# Editing an antibody Fv against a Fic-like domain protein

The target was the Filamentation induced by cAMP protein Fic-like C-terminal domain-containing protein from Gammaproteobacteria.

Target sequence: MILRALEQSLTPQVTPQVTPQVGELLAALKGEMSREAIQGALQLQDRKSFRERYLQPALNAGWIEMTLPDKPNSRLQKYRLTAEGAALRRQQ

Starting Fv, with VH and VL each numbered sequentially: VH: QVQLVQSGAEVKKPGASVKVSCKASGYINDVLGTNWMRQAPGQGLEWMGWIVGDEGFTTYADKFQGRVTFTLDTSISTAYMELSRLRSDDTAVYYCARKTLQPKTGLYVISIWGQGTLVTVSS VL: DVVMTQSPLSLPVTLGQPASISCRSSQSLLDGDGKNELHWYLQKPGQSPQLLIYLASNRASGVPDRFSGSGSGTDFTLKISRVEAEDVGVYYCMQAVQFPLTFGQGTKLEIK

All structures and binding outcomes here are predictions drawn from a modeled interface, and none was measured.

## Step 1: VL F99→Y

The edit added a hydroxyl to VL F99 in CDR-L3, which lay against target V18, T19 and P20 and shared a backbone hydrogen bond with V18. The variant was predicted to bind far worse, so the starting design remained the template. No reliable bound arrangement emerged. This largely nonpolar patch may have had no room for the hydroxyl, or no partner for it.

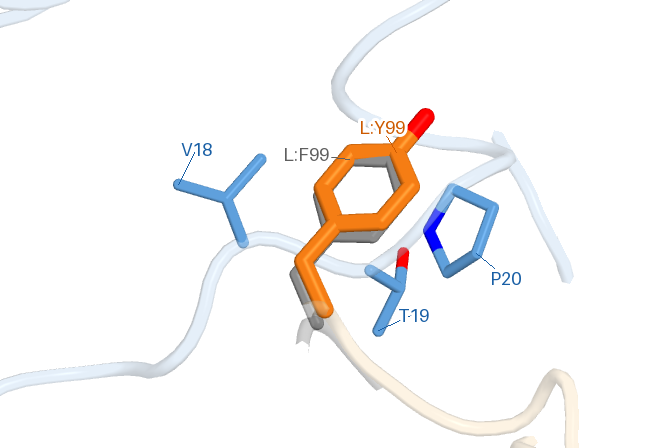
VL F99→Y beside target V18, T19 and P20, with the old side chain in gray, the new one in orange and target residues in blue. Here and below, any dashes link polar atoms that lie close in one sampled model; the text goes by what most predictions agree on, which may be fewer bonds.

## Step 2: VH K99→L

Leucine replaced VH K99, a CDR-H3 lysine that formed a salt bridge with target E24. The result was a large predicted loss, and the lysine stayed. The variant could not be placed on the target with confidence. Leucine probably left the target's carboxylate in the interface without a compensating charge.

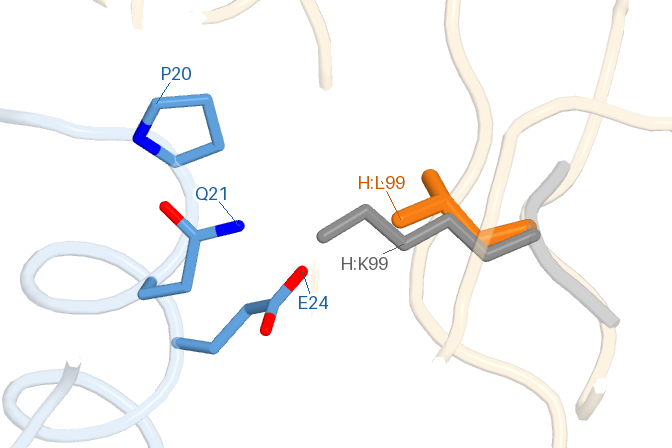
VH K99→L, overlaid on the template's pose, with target P20, Q21 and E24.

## Step 3: VH F57→N

In CDR-H2, the ring of VH F57 rested on target G23, L26, A27, R89 and Q92. Asparagine in its place ranked far worse and was dropped. The modeled complex became uncertain, plausibly because a small polar amide could not cover the helical surface that the ring had buried.

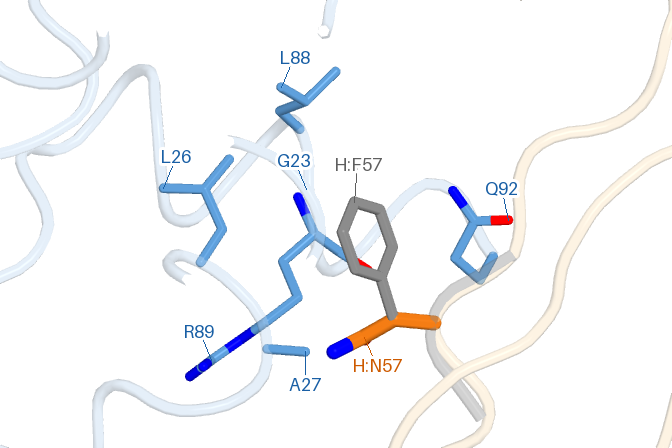
VH F57→N, overlaid on the template's pose, with target G23, L26, A27, L88, R89 and Q92.

## Step 4: VL Q98→I

VL Q98 in CDR-L3, which leaned on target Q17, became isoleucine. This was predicted to strengthen binding, and the variant became the template. Isoleucine met the same target residue. Its branched, less flexible side chain may have settled more readily against the carbon portion of that glutamine.

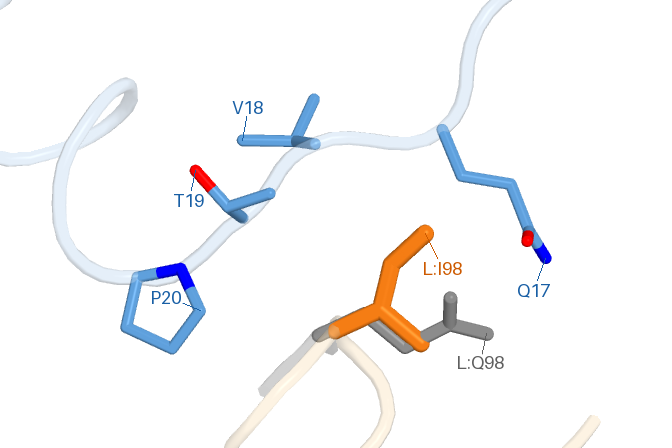
VL Q98→I alongside target Q17, V18, T19 and P20.

## Step 5: VH G106→K

Lysine went in at VH G106, a CDR-H3 position with no consistent target contact. The predicted gain was large, and the edit joined VL I98 in the template. The lysine only grazed target Q45, so direct contacts did not explain the size of the gain. Replacing glycine may have restricted the loop to more useful shapes.

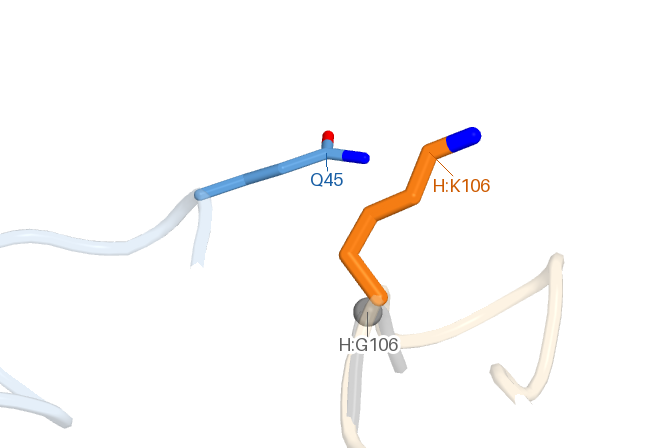
VH G106→K near target Q45.

## Step 6: VL L55→K

This edit put a positive charge at VL L55 in CDR-L2, where leucine just brushed target R53. It was expected to hurt binding severely and was not kept. No dependable pose was found. Repulsion from the target arginine was a plausible cause, as was competition for the acidic VL residues that paired with it.

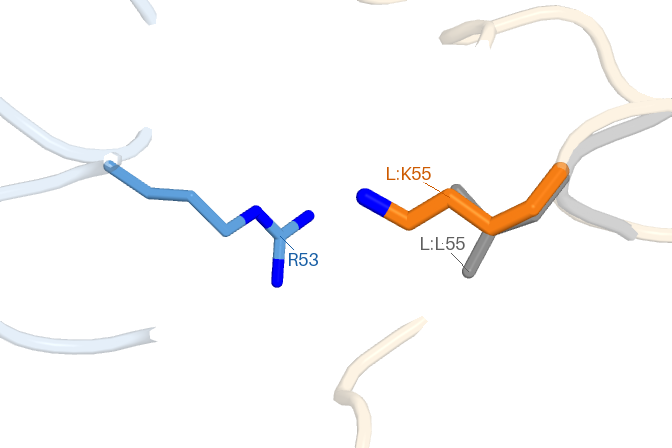
VL L55→K, overlaid on the template's pose, with target R53.

## Step 7: VH V31→A

VH V31 in CDR-H1 sat against target L42 and was trimmed to alanine. The variant ranked better and became the new template. Alanine preserved that contact, while nearby VH N29 gained a hydrogen bond to target Q43. The smaller side chain may have let the loop seat more comfortably.

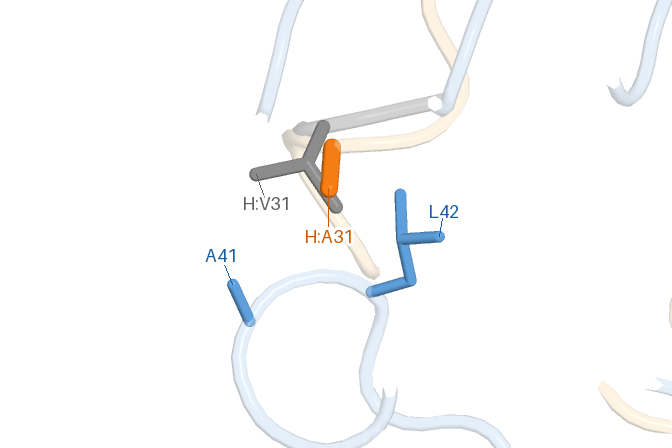
VH V31→A next to target A41 and L42.

## Step 8: VH A31→D

The new VH A31, still touching target L42, was changed to aspartate. Binding was predicted to weaken sharply, so alanine was carried forward. The variant had no trustworthy placement on the target. Together with the valine result, this suggested a preference for a small nonpolar group, since a carboxylate is costly to strip of water beside a leucine.

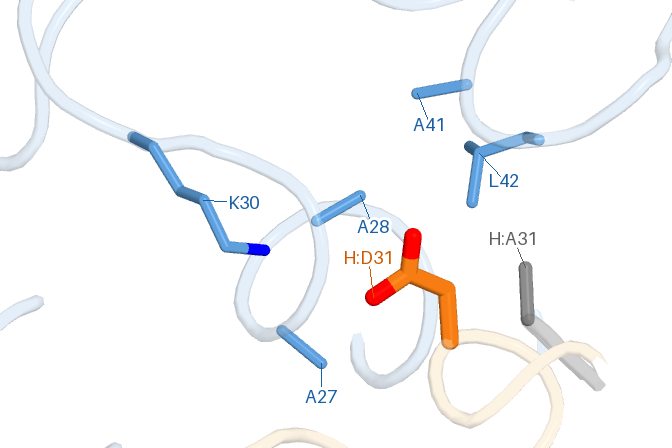
VH A31→D with target A27, A28, K30, A41 and L42.

## Step 9: VH N29→Y

Tyrosine replaced VH N29 in CDR-H1, which hydrogen-bonded to the backbone of target L42 and both bonded to and lay against target Q43. The variant ranked far worse, leaving the template unchanged.

Tyrosine made no lasting target contact, and VH L32 lost its contact with target E24. VH D54 gained a salt bridge to target K30, and VH Y108 came to rest against target Q43. The bulky ring probably shifted the interface, and the new contacts apparently did not repay the loss of asparagine's hydrogen bonds.

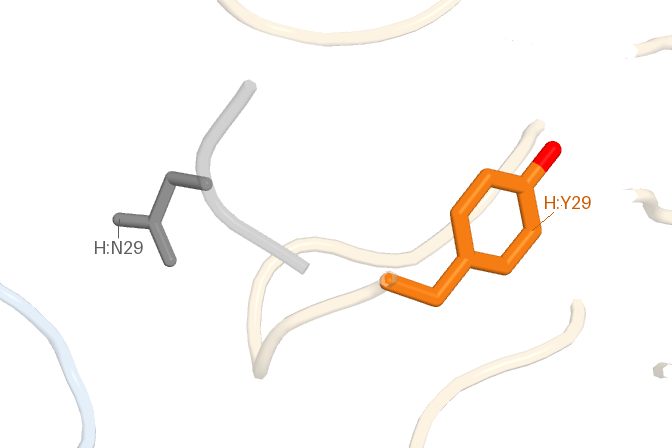
VH N29→Y, with the template overlaid on the variant's pose and no target residue near enough to draw.

## Step 10: VL D31→L

VL D31 in CDR-L1, which pressed against target R53 and formed a salt bridge with it, became leucine. Predicted binding was about the same, and the template kept aspartate.

Leucine still touched target R53 but could not pair with its charge. VL D33 switched its salt bridge from target K48 to R53 and gained a hydrogen bond to target S49, while VH K106 settled against target Q45. The neighboring aspartate seemed to cover for the missing one.

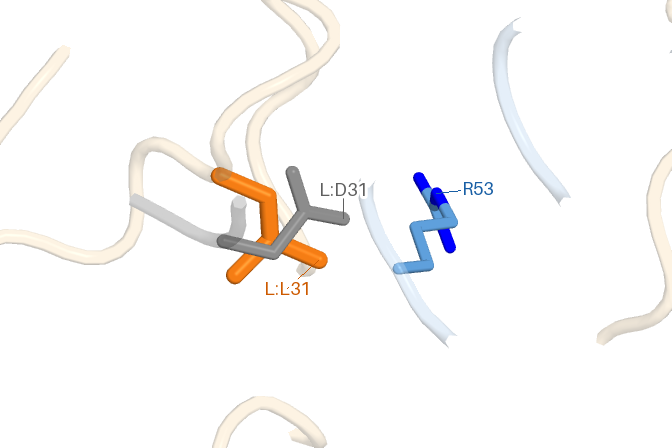
VL D31→L beside target R53.

## Step 11: VH T59→S

The edit removed a methyl group from VH T59 in CDR-H2, which had only marginal contact with target Q92. The variant ranked about level with the template and was not adopted. Serine had no persistent target contact, suggesting that the methyl had contributed little.

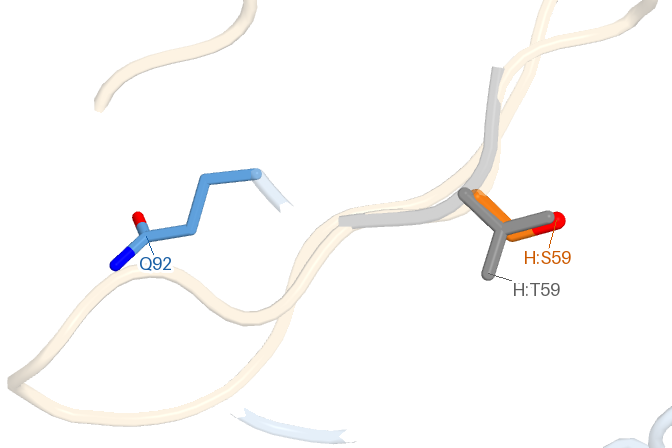
VH T59→S near target Q92.

## Step 12: VL A96→T

VL A96 in CDR-L3 skimmed target P20 and was enlarged to threonine. This was expected to make little difference, and alanine stayed. Threonine reached target P20 and Q21 only faintly, so the extra bulk seemed to fit without adding a useful interaction.

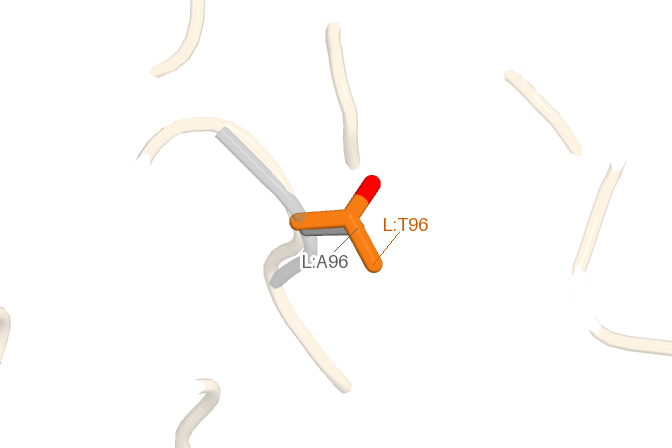
VL A96→T, with no target residue close enough to be shown.

## Step 13: VL F99→S

Serine replaced VL F99, removing the ring that covered target V18, T19 and P20. A large predicted loss followed, and phenylalanine was retained. The binding geometry was again uncertain. Serine and tyrosine could both, in principle, make the backbone hydrogen bond to target V18, so their losses pointed to the fit of the unsubstituted ring.

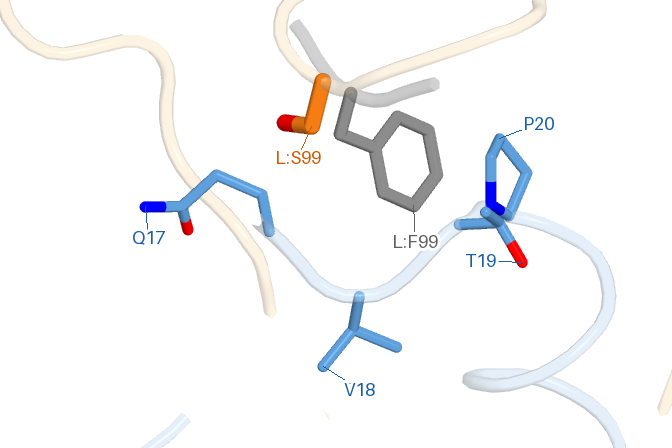
VL F99→S with target Q17, V18, T19 and P20.

## Step 14: VH V52→E

VH V52 in CDR-H2, in contact with target A27, became glutamate. The variant was predicted to bind much worse and was set aside. It gave no convincing complex. A long, charged side chain was probably a poor match for the small nonpolar surface of the target alanine.

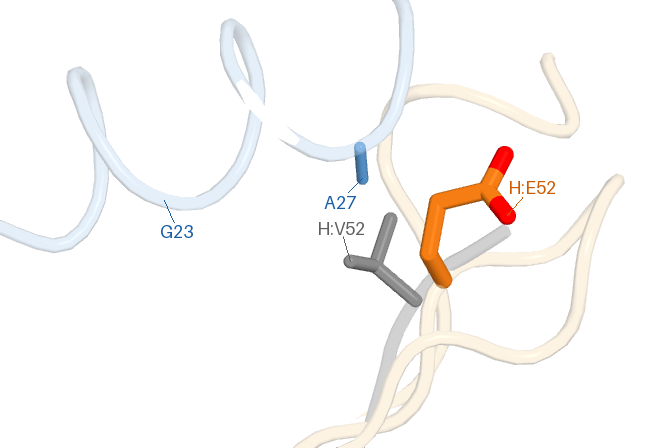
VH V52→E next to target G23 and A27.

## Step 15: VH D30→E

This edit lengthened VH D30 in CDR-H1, which had only glancing contact with target Q43. The ranking hardly moved, and the template stayed as it was. Glutamate found no regular partner on the target, consistent with a peripheral position that tolerated either acid.

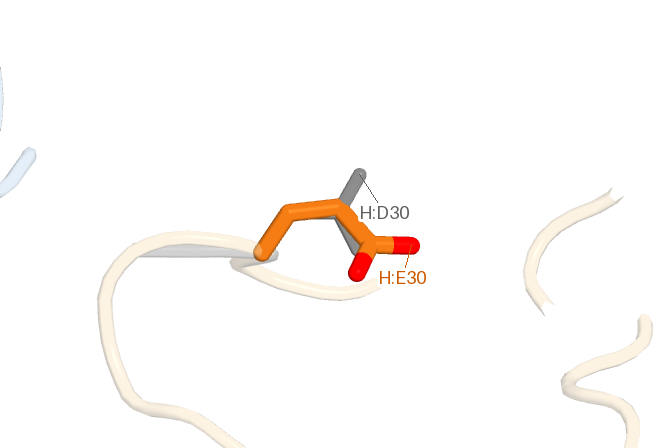
VH D30→E, with no target residue within drawing range.

## Step 16: VH T58→K

Lysine replaced VH T58 in CDR-H2, whose backbone and side chain both hydrogen-bonded to target Q92. Predicted binding was essentially unchanged, and threonine remained. Lysine scarcely reached target Q92, and VH V52 lost its contact with target A27. Bonds to the last residue of the target sequence may have been worth little, because chain ends are often mobile and exposed to water.

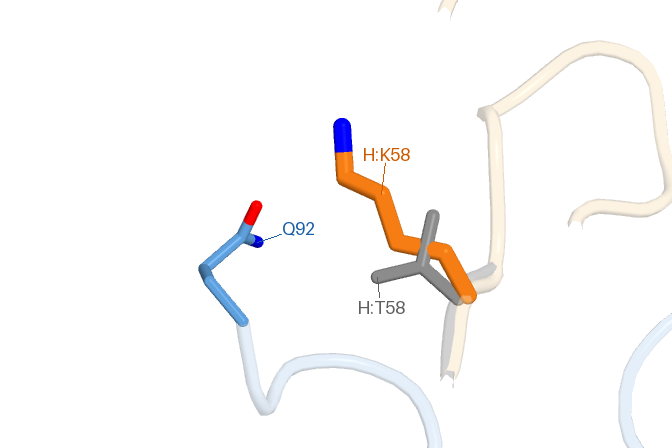
VH T58→K beside target Q92.

## Step 17: VH N29→V

VH N29, the hydrogen-bonding partner of target Q43 and the L42 backbone, was changed to valine. This was predicted to weaken binding, so asparagine stayed. Valine still lay against target Q43 but made neither bond. Its loss was milder than tyrosine's, suggesting that a compact side chain preserved some of the fit while the amide supplied the rest.

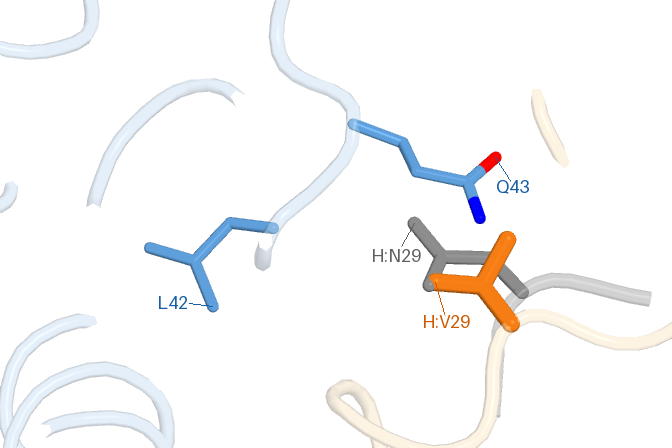
VH N29→V with target L42 and Q43.

## The best design and what the predictions favored

The best design was the template from step 7, carrying VL Q98→I, VH G106→K and VH V31→A. It ranked far better than the start, and its interface was modeled with confidence.

Final Fv: VH: QVQLVQSGAEVKKPGASVKVSCKASGYINDALGTNWMRQAPGQGLEWMGWIVGDEGFTTYADKFQGRVTFTLDTSISTAYMELSRLRSDDTAVYYCARKTLQPKTKLYVISIWGQGTLVTVSS VL: DVVMTQSPLSLPVTLGQPASISCRSSQSLLDGDGKNELHWYLQKPGQSPQLLIYLASNRASGVPDRFSGSGSGTDFTLKISRVEAEDVGVYYCMQAVIFPLTFGQGTKLEIK

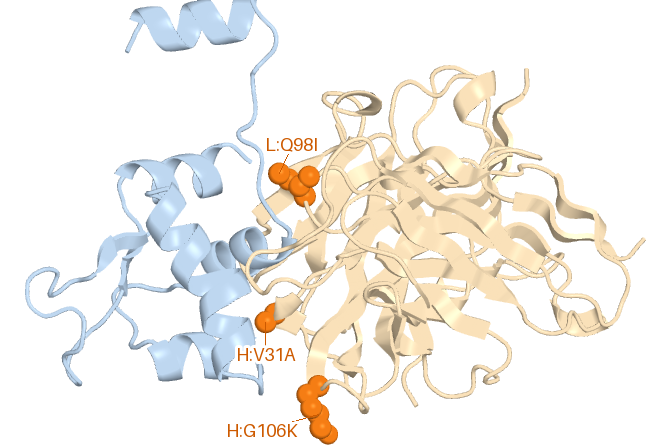
The final complex, with the target in pale blue, the Fv in pale orange and the side chains changed by VL Q98→I, VH G106→K and VH V31→A as orange spheres.

The predictions favored closely fitted nonpolar groups: phenylalanine at VL 99 over target V18 to P20, phenylalanine at VH 57 against target G23, A27 and R89, and valine at VH 52 beside target A27. They also preferred isoleucine at VL 98 against target Q17 and a small alanine at VH 31 against target L42. Lysine ranked far above glycine at VH 106, for reasons the contacts left open.

Among polar interactions, they favored a positive charge at VH 99 for target E24 and an asparagine at VH 29 for target L42 and Q43. Acidic CDR-L1 residues surrounded target R53, although VL D31 could give way to leucine with VL D33 and E37 present. The edits at VH 30, 58 and 59 and VL 96 made little predicted difference.

The predictions argued against acids at VH 31 or 52, a positive charge at VL 55 near target R53, and removal of the charge at VH 99. They also disfavored replacing the VH N29 amide, exchanging either phenylalanine for a small polar residue, or adding even a hydroxyl to VL F99.